The starting design is a 64-residue helical minibinder, and its target is a DUF4157 domain-containing protein from a bacterium.

Target sequence: MEIVFDFPPIYDEIRSAFPIAGRGVIFAWGNKIYNPNRVYIPLQLIAHERVHGRRQGSDVHGWWRRYIDEKEFRLIEETLAHIVEMKYLLGPNPNRQMRRQIVRSTSKRLANPLYRYGISRVQAQVLLKRELAA

Starting design: MTEVPSKEEQEELIKKGGPGAIFYAQLMRYLTETKGYSEEEAFEILFNMSNEELLELQEKILKQ

Modelled complex:
Amino acid sequence: MEIVFDFPPIYDEIRSAFPIAGRGVIFAWGNKIYNPNRVYIPLQLIAHERVHGRRQGSDVHGWWRRYIDEKEFRLIEETLAHIVEMKYLLGPNPNRQMRRQIVRSTSKRLANPLYRYGISRVQAQVLLKRELAA
Amino acid sequence: MTEVPSKEEQEELIKKGGPGAIFYAQLMRYLTETKGYSEEEAFEILFNMSNEELLELQEKILKQ
């Protein structure tokens, strides 16, 4: 993916819906990641955003409209992205203790209040474990 | 979208168990430094691989 040090095309709408001002947030836009704050992006978060970009397909604006307006859609999309993020942290052959630690830390990230879908860390852990088993 | 953790938070995560980061860094280094792919190309190659393909690539690298 190409990294673009600028705001995404609909930044004002995103900023109006989510408390992102002054935070190091990055945004998938098709084959690009917008990085307006020039933060260092670790590989698992590049992969996280690549999931969004792939699922946006040719209708990037339509995906973002749903992401902003529909909290159930947002939760599903973020769960899928966090699954890939977690797989990049674990690698292909994790031991049980390591899997537990990464599931716990990723659950905290999925449940971030920034996303405004109102799930607990326990609910996030259930979602992540379920999707990993699938 | 995602919030990128602070440098301190990222370092703490690595200490708690980020063995995948080491695994993927080794594969990325091989693809960019040995095979001559750009970082973007190398990322897309790995992103599209199954776990089986990733393990096969790692095994190939270790035989060198």

The structures are computed, and every effect on binding is likewise a judgment from a model's rating of the interface, with nothing measured.

The binder's N-terminal tail lies along a target strand. Binder M1 sits among target F18, I20, V25, F27, Y67, L114 and Y115, while binder T2 and V4 pair backbones with target I26 and G24. The binder's first two helices reach the target around L43, Y88, L89 and M98. Its third lays F43 and F47 against the target helix bearing A47, R50 and R54, and its fourth meets target P92. This design is the first incumbent, the running best against which a variant is compared.

## Variant 1: Y24I/N48Q

Binder Y24, in helix 2, rests on target L43 and Y88, and binder N48, in helix 3, hydrogen-bonds to target R54. With both replaced, the design is predicted to bind worse, so the start remains the incumbent. The model cannot place the variant with confidence, leaving no new contacts to interpret. The loss could come from either substitution.

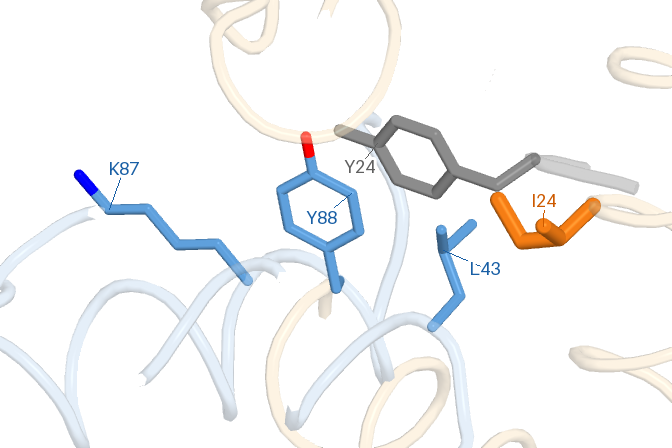
Binder Y24I, laid onto the starting pose, is shown by target L43, K87 and Y88, with the old side chain gray, the new one orange and target residues blue. Throughout, dashed lines are the polar contacts of just the one model drawn; a bond that most other predictions lack is treated as absent in the text.

## Variant 2: P19D

Binder P19, early in helix 2, leans on target M98. Computed binding goes up with aspartate, and P19D is carried forward. D19 only grazes target L89 and L90, so contacts do not explain the gain. Aspartate often stabilizes the beginning of a helix, which may be its role here.

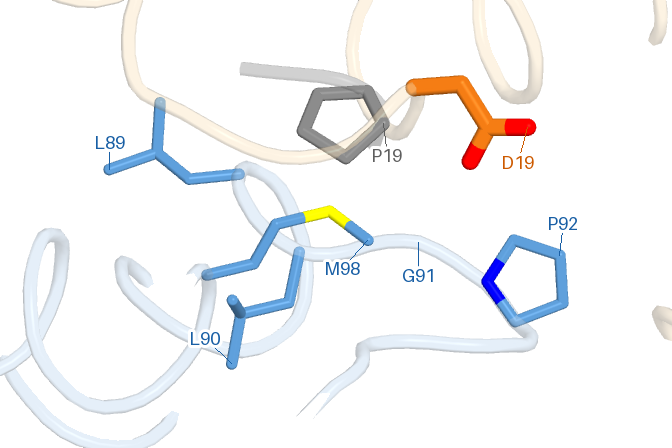
Binder P19D is shown with target L89, L90, P92 and M98.

## Variant 3: P5Y/E40I

Binder P5, in the tail, brushes target L45 and R109, while binder E40, in helix 3, touches target M1 and E2. The pair is predicted to be beneficial, and both substitutions are kept.

Y5 spreads across target P42, Q44, L45 and R109 and hydrogen-bonds to target E85. I40 retains the contact with target M1, and binder K16 now reaches target Q101. The tyrosine's added surface could help, as could removing a negative charge beside target E2, but the two effects cannot be separated.

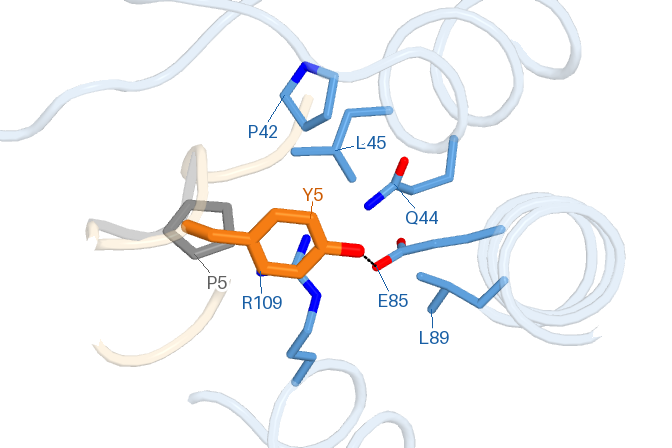
Binder P5Y is shown with target P42, Q44, L45, E85 and R109.

## Variant 4: E3F/M49D

Binder E3 lies against target R23 and V25, with a salt bridge to R23 and a backbone hydrogen bond to R109. Binder M49, in a loop, has no consistent target contact. By the model, this variant is far less likely to bind, and it is dropped.

F3 keeps the backbone bond but turns toward target R109, N112 and Y115, giving up the salt bridge. D49 finds no steady partner, and binder F43 and E44 both lose their packing on target R50. The missing charge pair is a plausible cost, though M49D may also disturb helix 3.

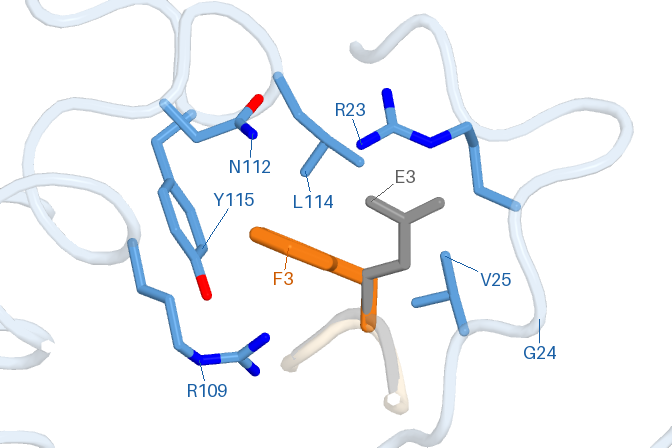
Binder E3F is shown with target R23, V25, R109, N112 and Y115.

## Variant 5: Y5L/F43L

Binder Y5 covers target P42, Q44, L45 and R109 and bonds to E85. Binder F43 spans target L43, I46, A47 and R50. The double leucine variant ranks worse and is set aside.

L5 reaches only target R109, and the binder's new L43 holds only target L43 and I46. Binder F47 and N48 also let go of target R54. Leucine may cover too little of the target helix to keep helix 3 seated, although the tail substitution could contribute.

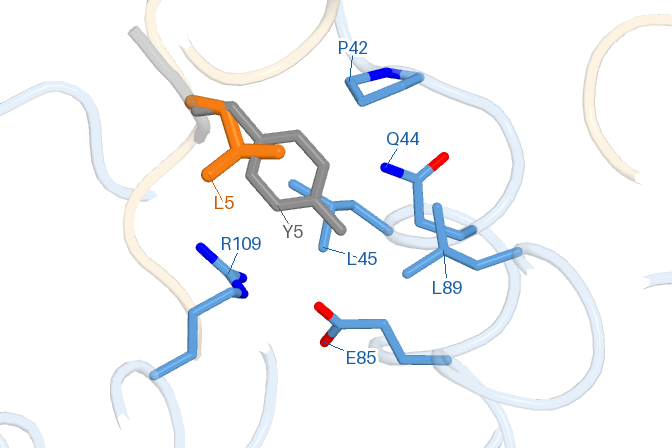
Binder Y5L is shown with target P42, Q44, L45, E85 and R109.

## Variant 6: T2I/Y24M/F47Y

Besides its strand pairing, binder T2 touches target I26, L45 and H48 and hydrogen-bonds to E49, R109 and Y115. Binder Y24 contacts target L43 and Y88, and binder F47 lies on target A47, R50, V51 and R54. The triple variant is predicted to bind better and becomes the incumbent.

I2 preserves the backbone bonds and adds packing on target E49, while giving up the bonds to R109 and Y115. M24 settles against target Y88 and G91, Y47 moves onto target R54 and V84, and binder M28 takes up target L43. Isoleucine suits an extended strand and its partly nonpolar surroundings, but none of the three can be credited alone.

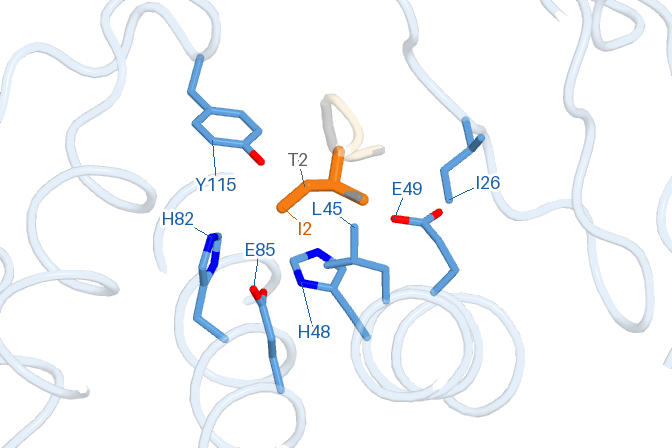
Binder T2I is shown with target I26, L45, H48, E49 and Y115.

## Variant 7: R29K

Binder R29, in helix 2, makes no lasting contact with the target. Computed binding falls sharply with lysine, and arginine stays. K29 is also off the interface, yet binder M1 loses target L114 and binder I40 loses target R50. These distant changes offer little explanation. Arginine may support the binder's own fold in a way that a positive charge alone does not.

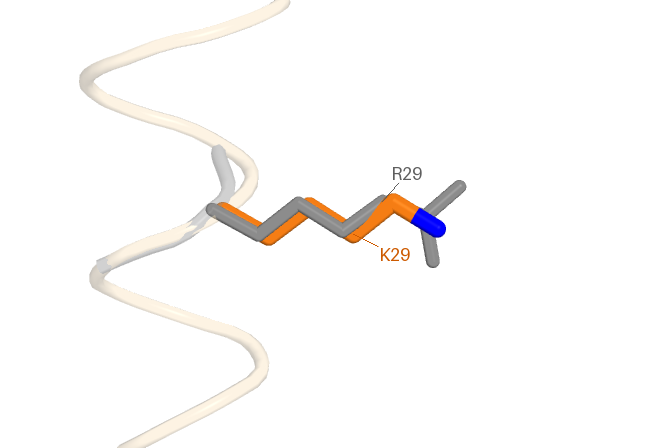
Binder R29K is shown with no target residue near enough to draw.

## Variant 8: G17D

Binder G17, in helix 1, skims a hydrophobic patch made of target L89, L90, M98 and I102. Aspartate is predicted to be strongly deleterious here and is not kept. D17 presses on target I102, while neighboring binder K16 loses target Q101 and I102. Glycine probably permits a close approach that a charged side chain obstructs.

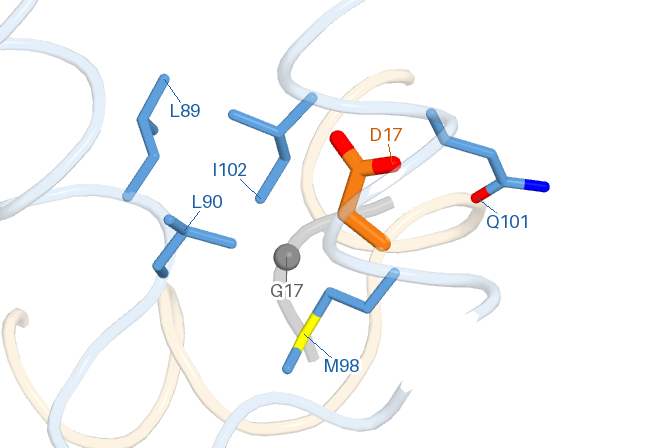
Binder G17D is shown with target L89, L90, M98, Q101 and I102.

## Variant 9: Y5R/Q10N/F43M

Binder Y5 still sits by target P42, Q44, L45, E85 and R109. Binder Q10 touches target P42 and hydrogen-bonds to Q44, and binder F43 now rests on target A47 and R50. The variant ranks far worse, leaving the incumbent in place.

R5 forms a salt bridge with target E85 but also comes close to the like charge of target R109. N10 reproduces the glutamine's contacts. M43 shifts to target I46 and A47, with a backbone hydrogen bond to Y88. Repulsion in the tail and loss of the ring at binder position 43 are both plausible causes.

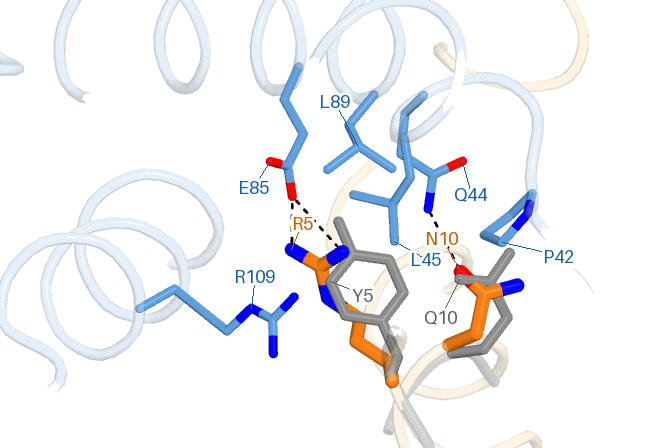
Binder Y5R/Q10N is shown with target P42, Q44, L45, E85 and R109.

## Variant 10: M24Y/Y47E

Binder M24 contacts target Y88 and G91, and binder Y47 lies against target R54 and V84. This variant is predicted to bind much worse and is discarded.

The restored Y24 has the same partners as methionine. E47 makes salt bridges with target R50 and R54 but abandons V84, and binder I40 and E44 lose packing nearby. Suspicion falls mainly on Y47E, since exposed charge pairs may not repay the loss of an aromatic face, though this variant does not isolate it.

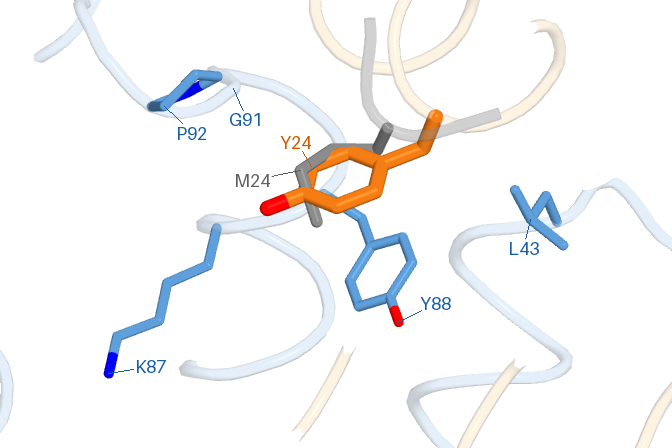
Binder M24Y is shown with target L43, K87, Y88, G91 and P92.

## Variant 11: I40M

Binder I40 fits against target M1, N31 and R50. With methionine, the model rates the design far less likely to bind, so isoleucine is retained. M40 keeps target M1 and N31 but loses R50, which now forms a salt bridge with binder E44. The contact changes are modest for so large a drop. A compact, branched shape may matter here as well as hydrophobicity.

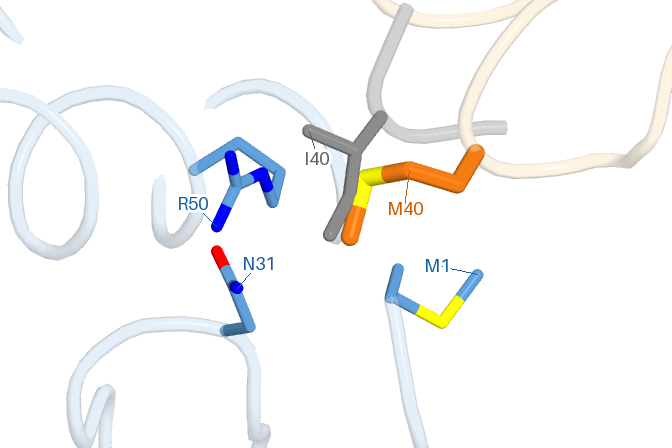
Binder I40M is shown with target M1, N31 and R50.

## Variant 12: Y5P/M28F

Binder Y5 has its broad contact with target P42, Q44, L45 and R109 and its bond to E85, while binder M28 touches target L43. Computed binding rises, and this variant takes over as the incumbent.

The restored P5 only brushes target L45 and R109, and F28 stays on target L43. Binder L13 gains target L89 and I102, and binder K16 gains a hydrogen bond to target S105. The tyrosine's contacts thus appear dispensable in this setting. Proline may stiffen the tail, or phenylalanine may fill the space by target L43 better, with either helping helix 1 settle.

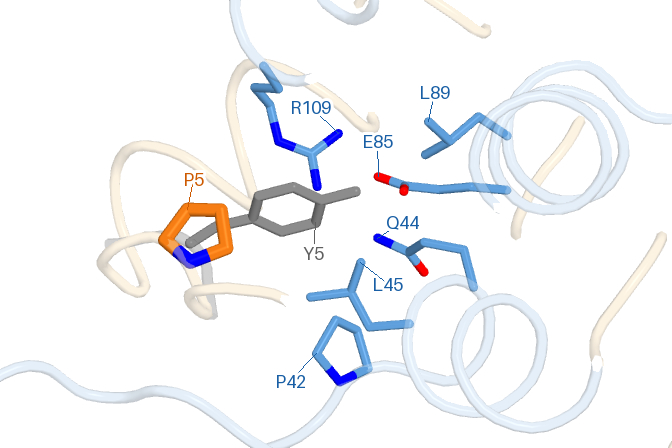
Binder Y5P is shown with target P42, Q44, L45, E85 and R109.

## Variant 13: M1F/F43E

Binder M1 occupies the hydrophobic pocket, with backbone hydrogen bonds to target H52, Y67, E78 and Y115. Binder F43 covers target L43, I46, A47, R50 and Y88. The pair is predicted to be deleterious, and neither substitution is adopted.

F1 keeps the pocket contacts and adds target W64, but loses the bond to H52. E43 retains its neighbors, adding a salt bridge to target R54 and hydrogen bonds to Y88. Meanwhile, binder L13 and K16 lose the contacts they gained in variant 12. The ring may crowd the pocket, or burying a carboxylate may cost more than its new bonds return.

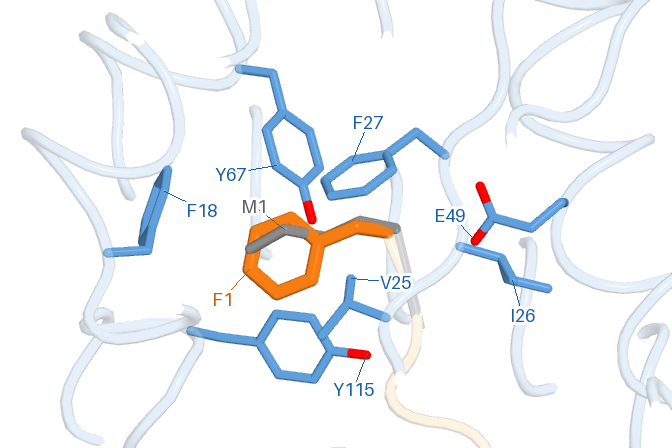
Binder M1F is shown with target F18, V25, F27, Y67 and Y115.

## Variant 14: F43D/L46V

Binder F43 has the same partners as before, and binder L46 rests on target Y88 with a backbone hydrogen bond to K87. Predicted binding drops steeply, and the incumbent stands.

D43 pairs with target R54 and bonds to Y88 but no longer reaches target L43. V46 keeps target Y88 without the K87 bond, and binder L13 and K16 come away from target I102. An acid again seems a poor match for this largely nonpolar spot, although valine, which is shorter than leucine and less suited to helices, may share the blame.

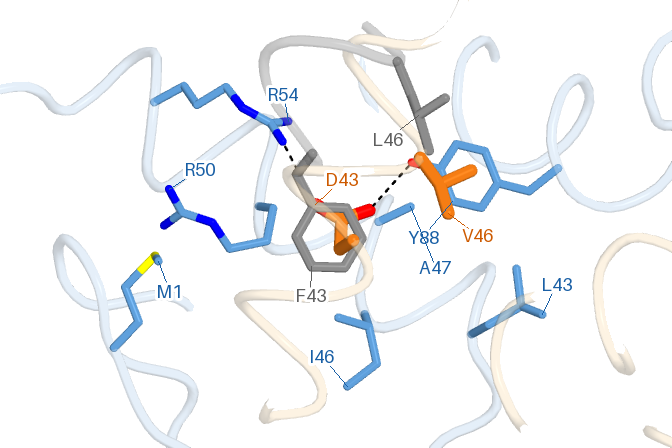
Binder F43D/L46V is shown with target L43, I46, A47, R50, R54 and Y88.

## Variant 15: A25D

Binder A25, in helix 2, makes only glancing contact with target L43. The aspartate variant ranks much worse and goes no further. D25 is just as marginal a contact, but binder K16 loses its bond to target S105, I40 loses target R50 and L46 loses target Y88. Such scattered losses suggest that a charge here unsettles the binder's helices.

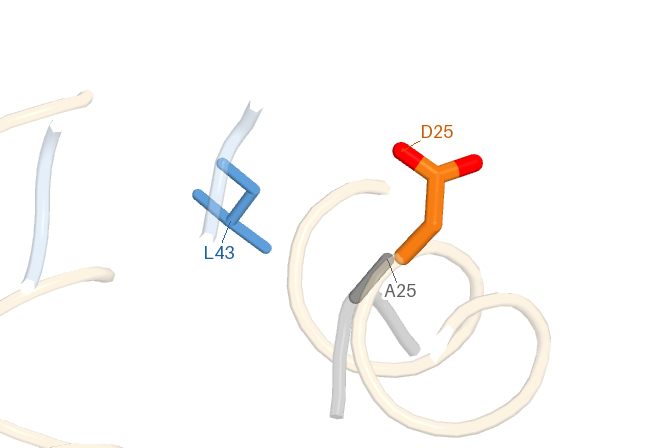
Binder A25D is shown with target L43.

## Variant 16: K16Y/G20P/L46I

Binder K16 lies along target Q101 and I102 and hydrogen-bonds to S105. Binder G20 skims target residues Y88 through G91, and binder L46 engages target K87 and Y88. The combination is predicted to be highly deleterious and is rejected.

Y16 holds only target Q101, P20 meets target L90 and M98, and I46 keeps the leucine's contacts. Binder A21 loses its backbone pairing with target L89, and binder L13 loses target L89 and I102. Proline may disrupt the close backbone approach, and tyrosine does not reproduce lysine's bond, but their shares are unknown.

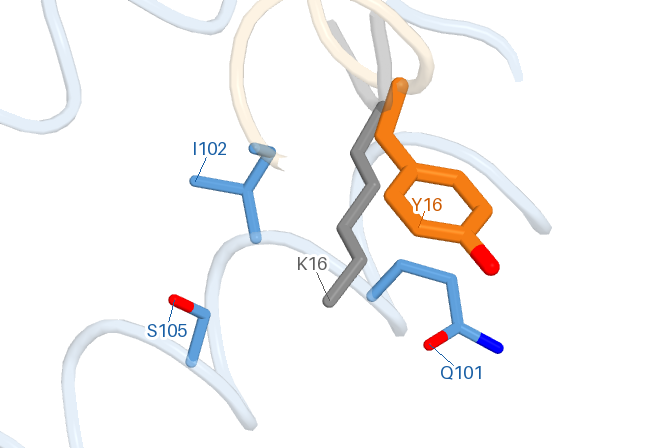
Binder K16Y is shown with target Q101, I102 and S105.

## Variant 17: I2M/L55I

Binder I2 pairs with target I26 and touches H48 and E49, while binder L55 rests on target P92. The substitutions are predicted to be about neutral, so the incumbent is unchanged.

M2 keeps the strand pairing and reaches target L45, though its backbone bond to E49 goes, as does binder V4's contact with L45. I55 stays on target P92. Both binder positions seem to tolerate a similar hydrophobic residue, unless opposing effects cancel.

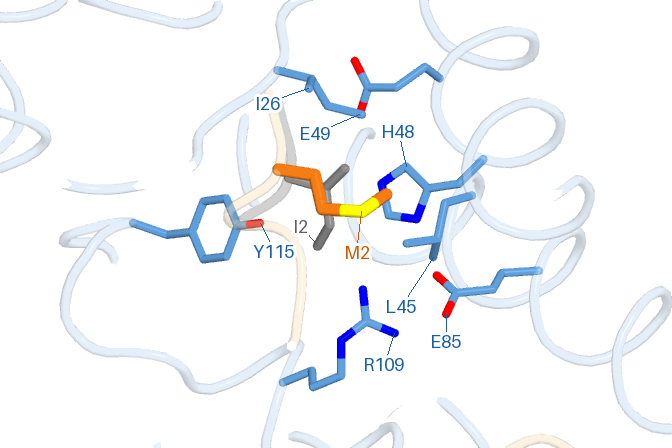
Binder I2M is shown with target I26, L45, H48 and E49.

## The resulting design

The best design is variant 12, which differs from the start by T2I/P19D/Y24M/M28F/E40I/F47Y. It is predicted to bind far better than the start, and the model is confident in its interface.

Final design: MIEVPSKEEQEELIKKGGDGAIFMAQLFRYLTETKGYSEIEAFEILYNMSNEELLELQEKILKQ

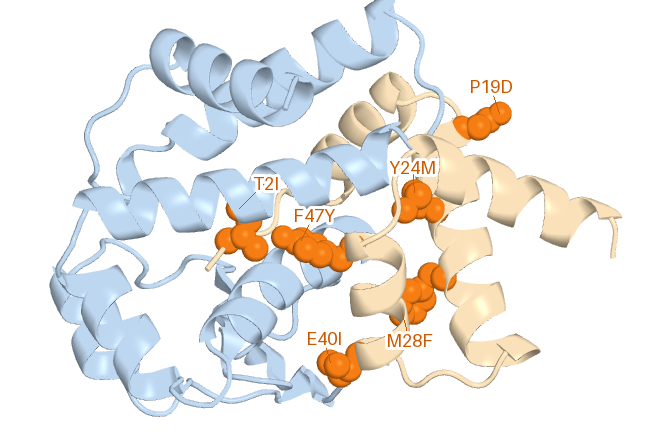
The whole final complex is shown with the target pale blue, the binder pale orange and the side chains that differ from the start as orange spheres.

## What the predictions favor

The predictions favor an extended tail that places binder M1 in the pocket around target F27, Y67 and Y115. Behind it, binder positions 2 and 4 suit hydrophobic residues that pair with the target strand, and E3 complements target R23. Proline suffices at binder position 5.

Around target Y88, L89 and I102, the favored binder has hydrophobic L13 and M24, K16 reaching target S105, and glycines at positions 17 and 20 that leave room for close approach. Binder F28 covers target L43, and aspartate is preferred to proline at binder position 19.

Binder helix 3 does best with isoleucine at 40, aromatic rings at 43 and 47, L46 on target Y88 and E44 paired with target R54. Every variant lacking F43 ranks worse, although each carries other substitutions too. Hydrophobic binder residues 54 and 55 complete the interface at target P92.

The predictions argue against trading the helix 3 rings for acids, even when salt bridges form, and against aspartate at binder positions 17 and 25. They also disfavor the seemingly mild R29K and I40M, so neither chemical similarity nor distance from the target makes a substitution safe.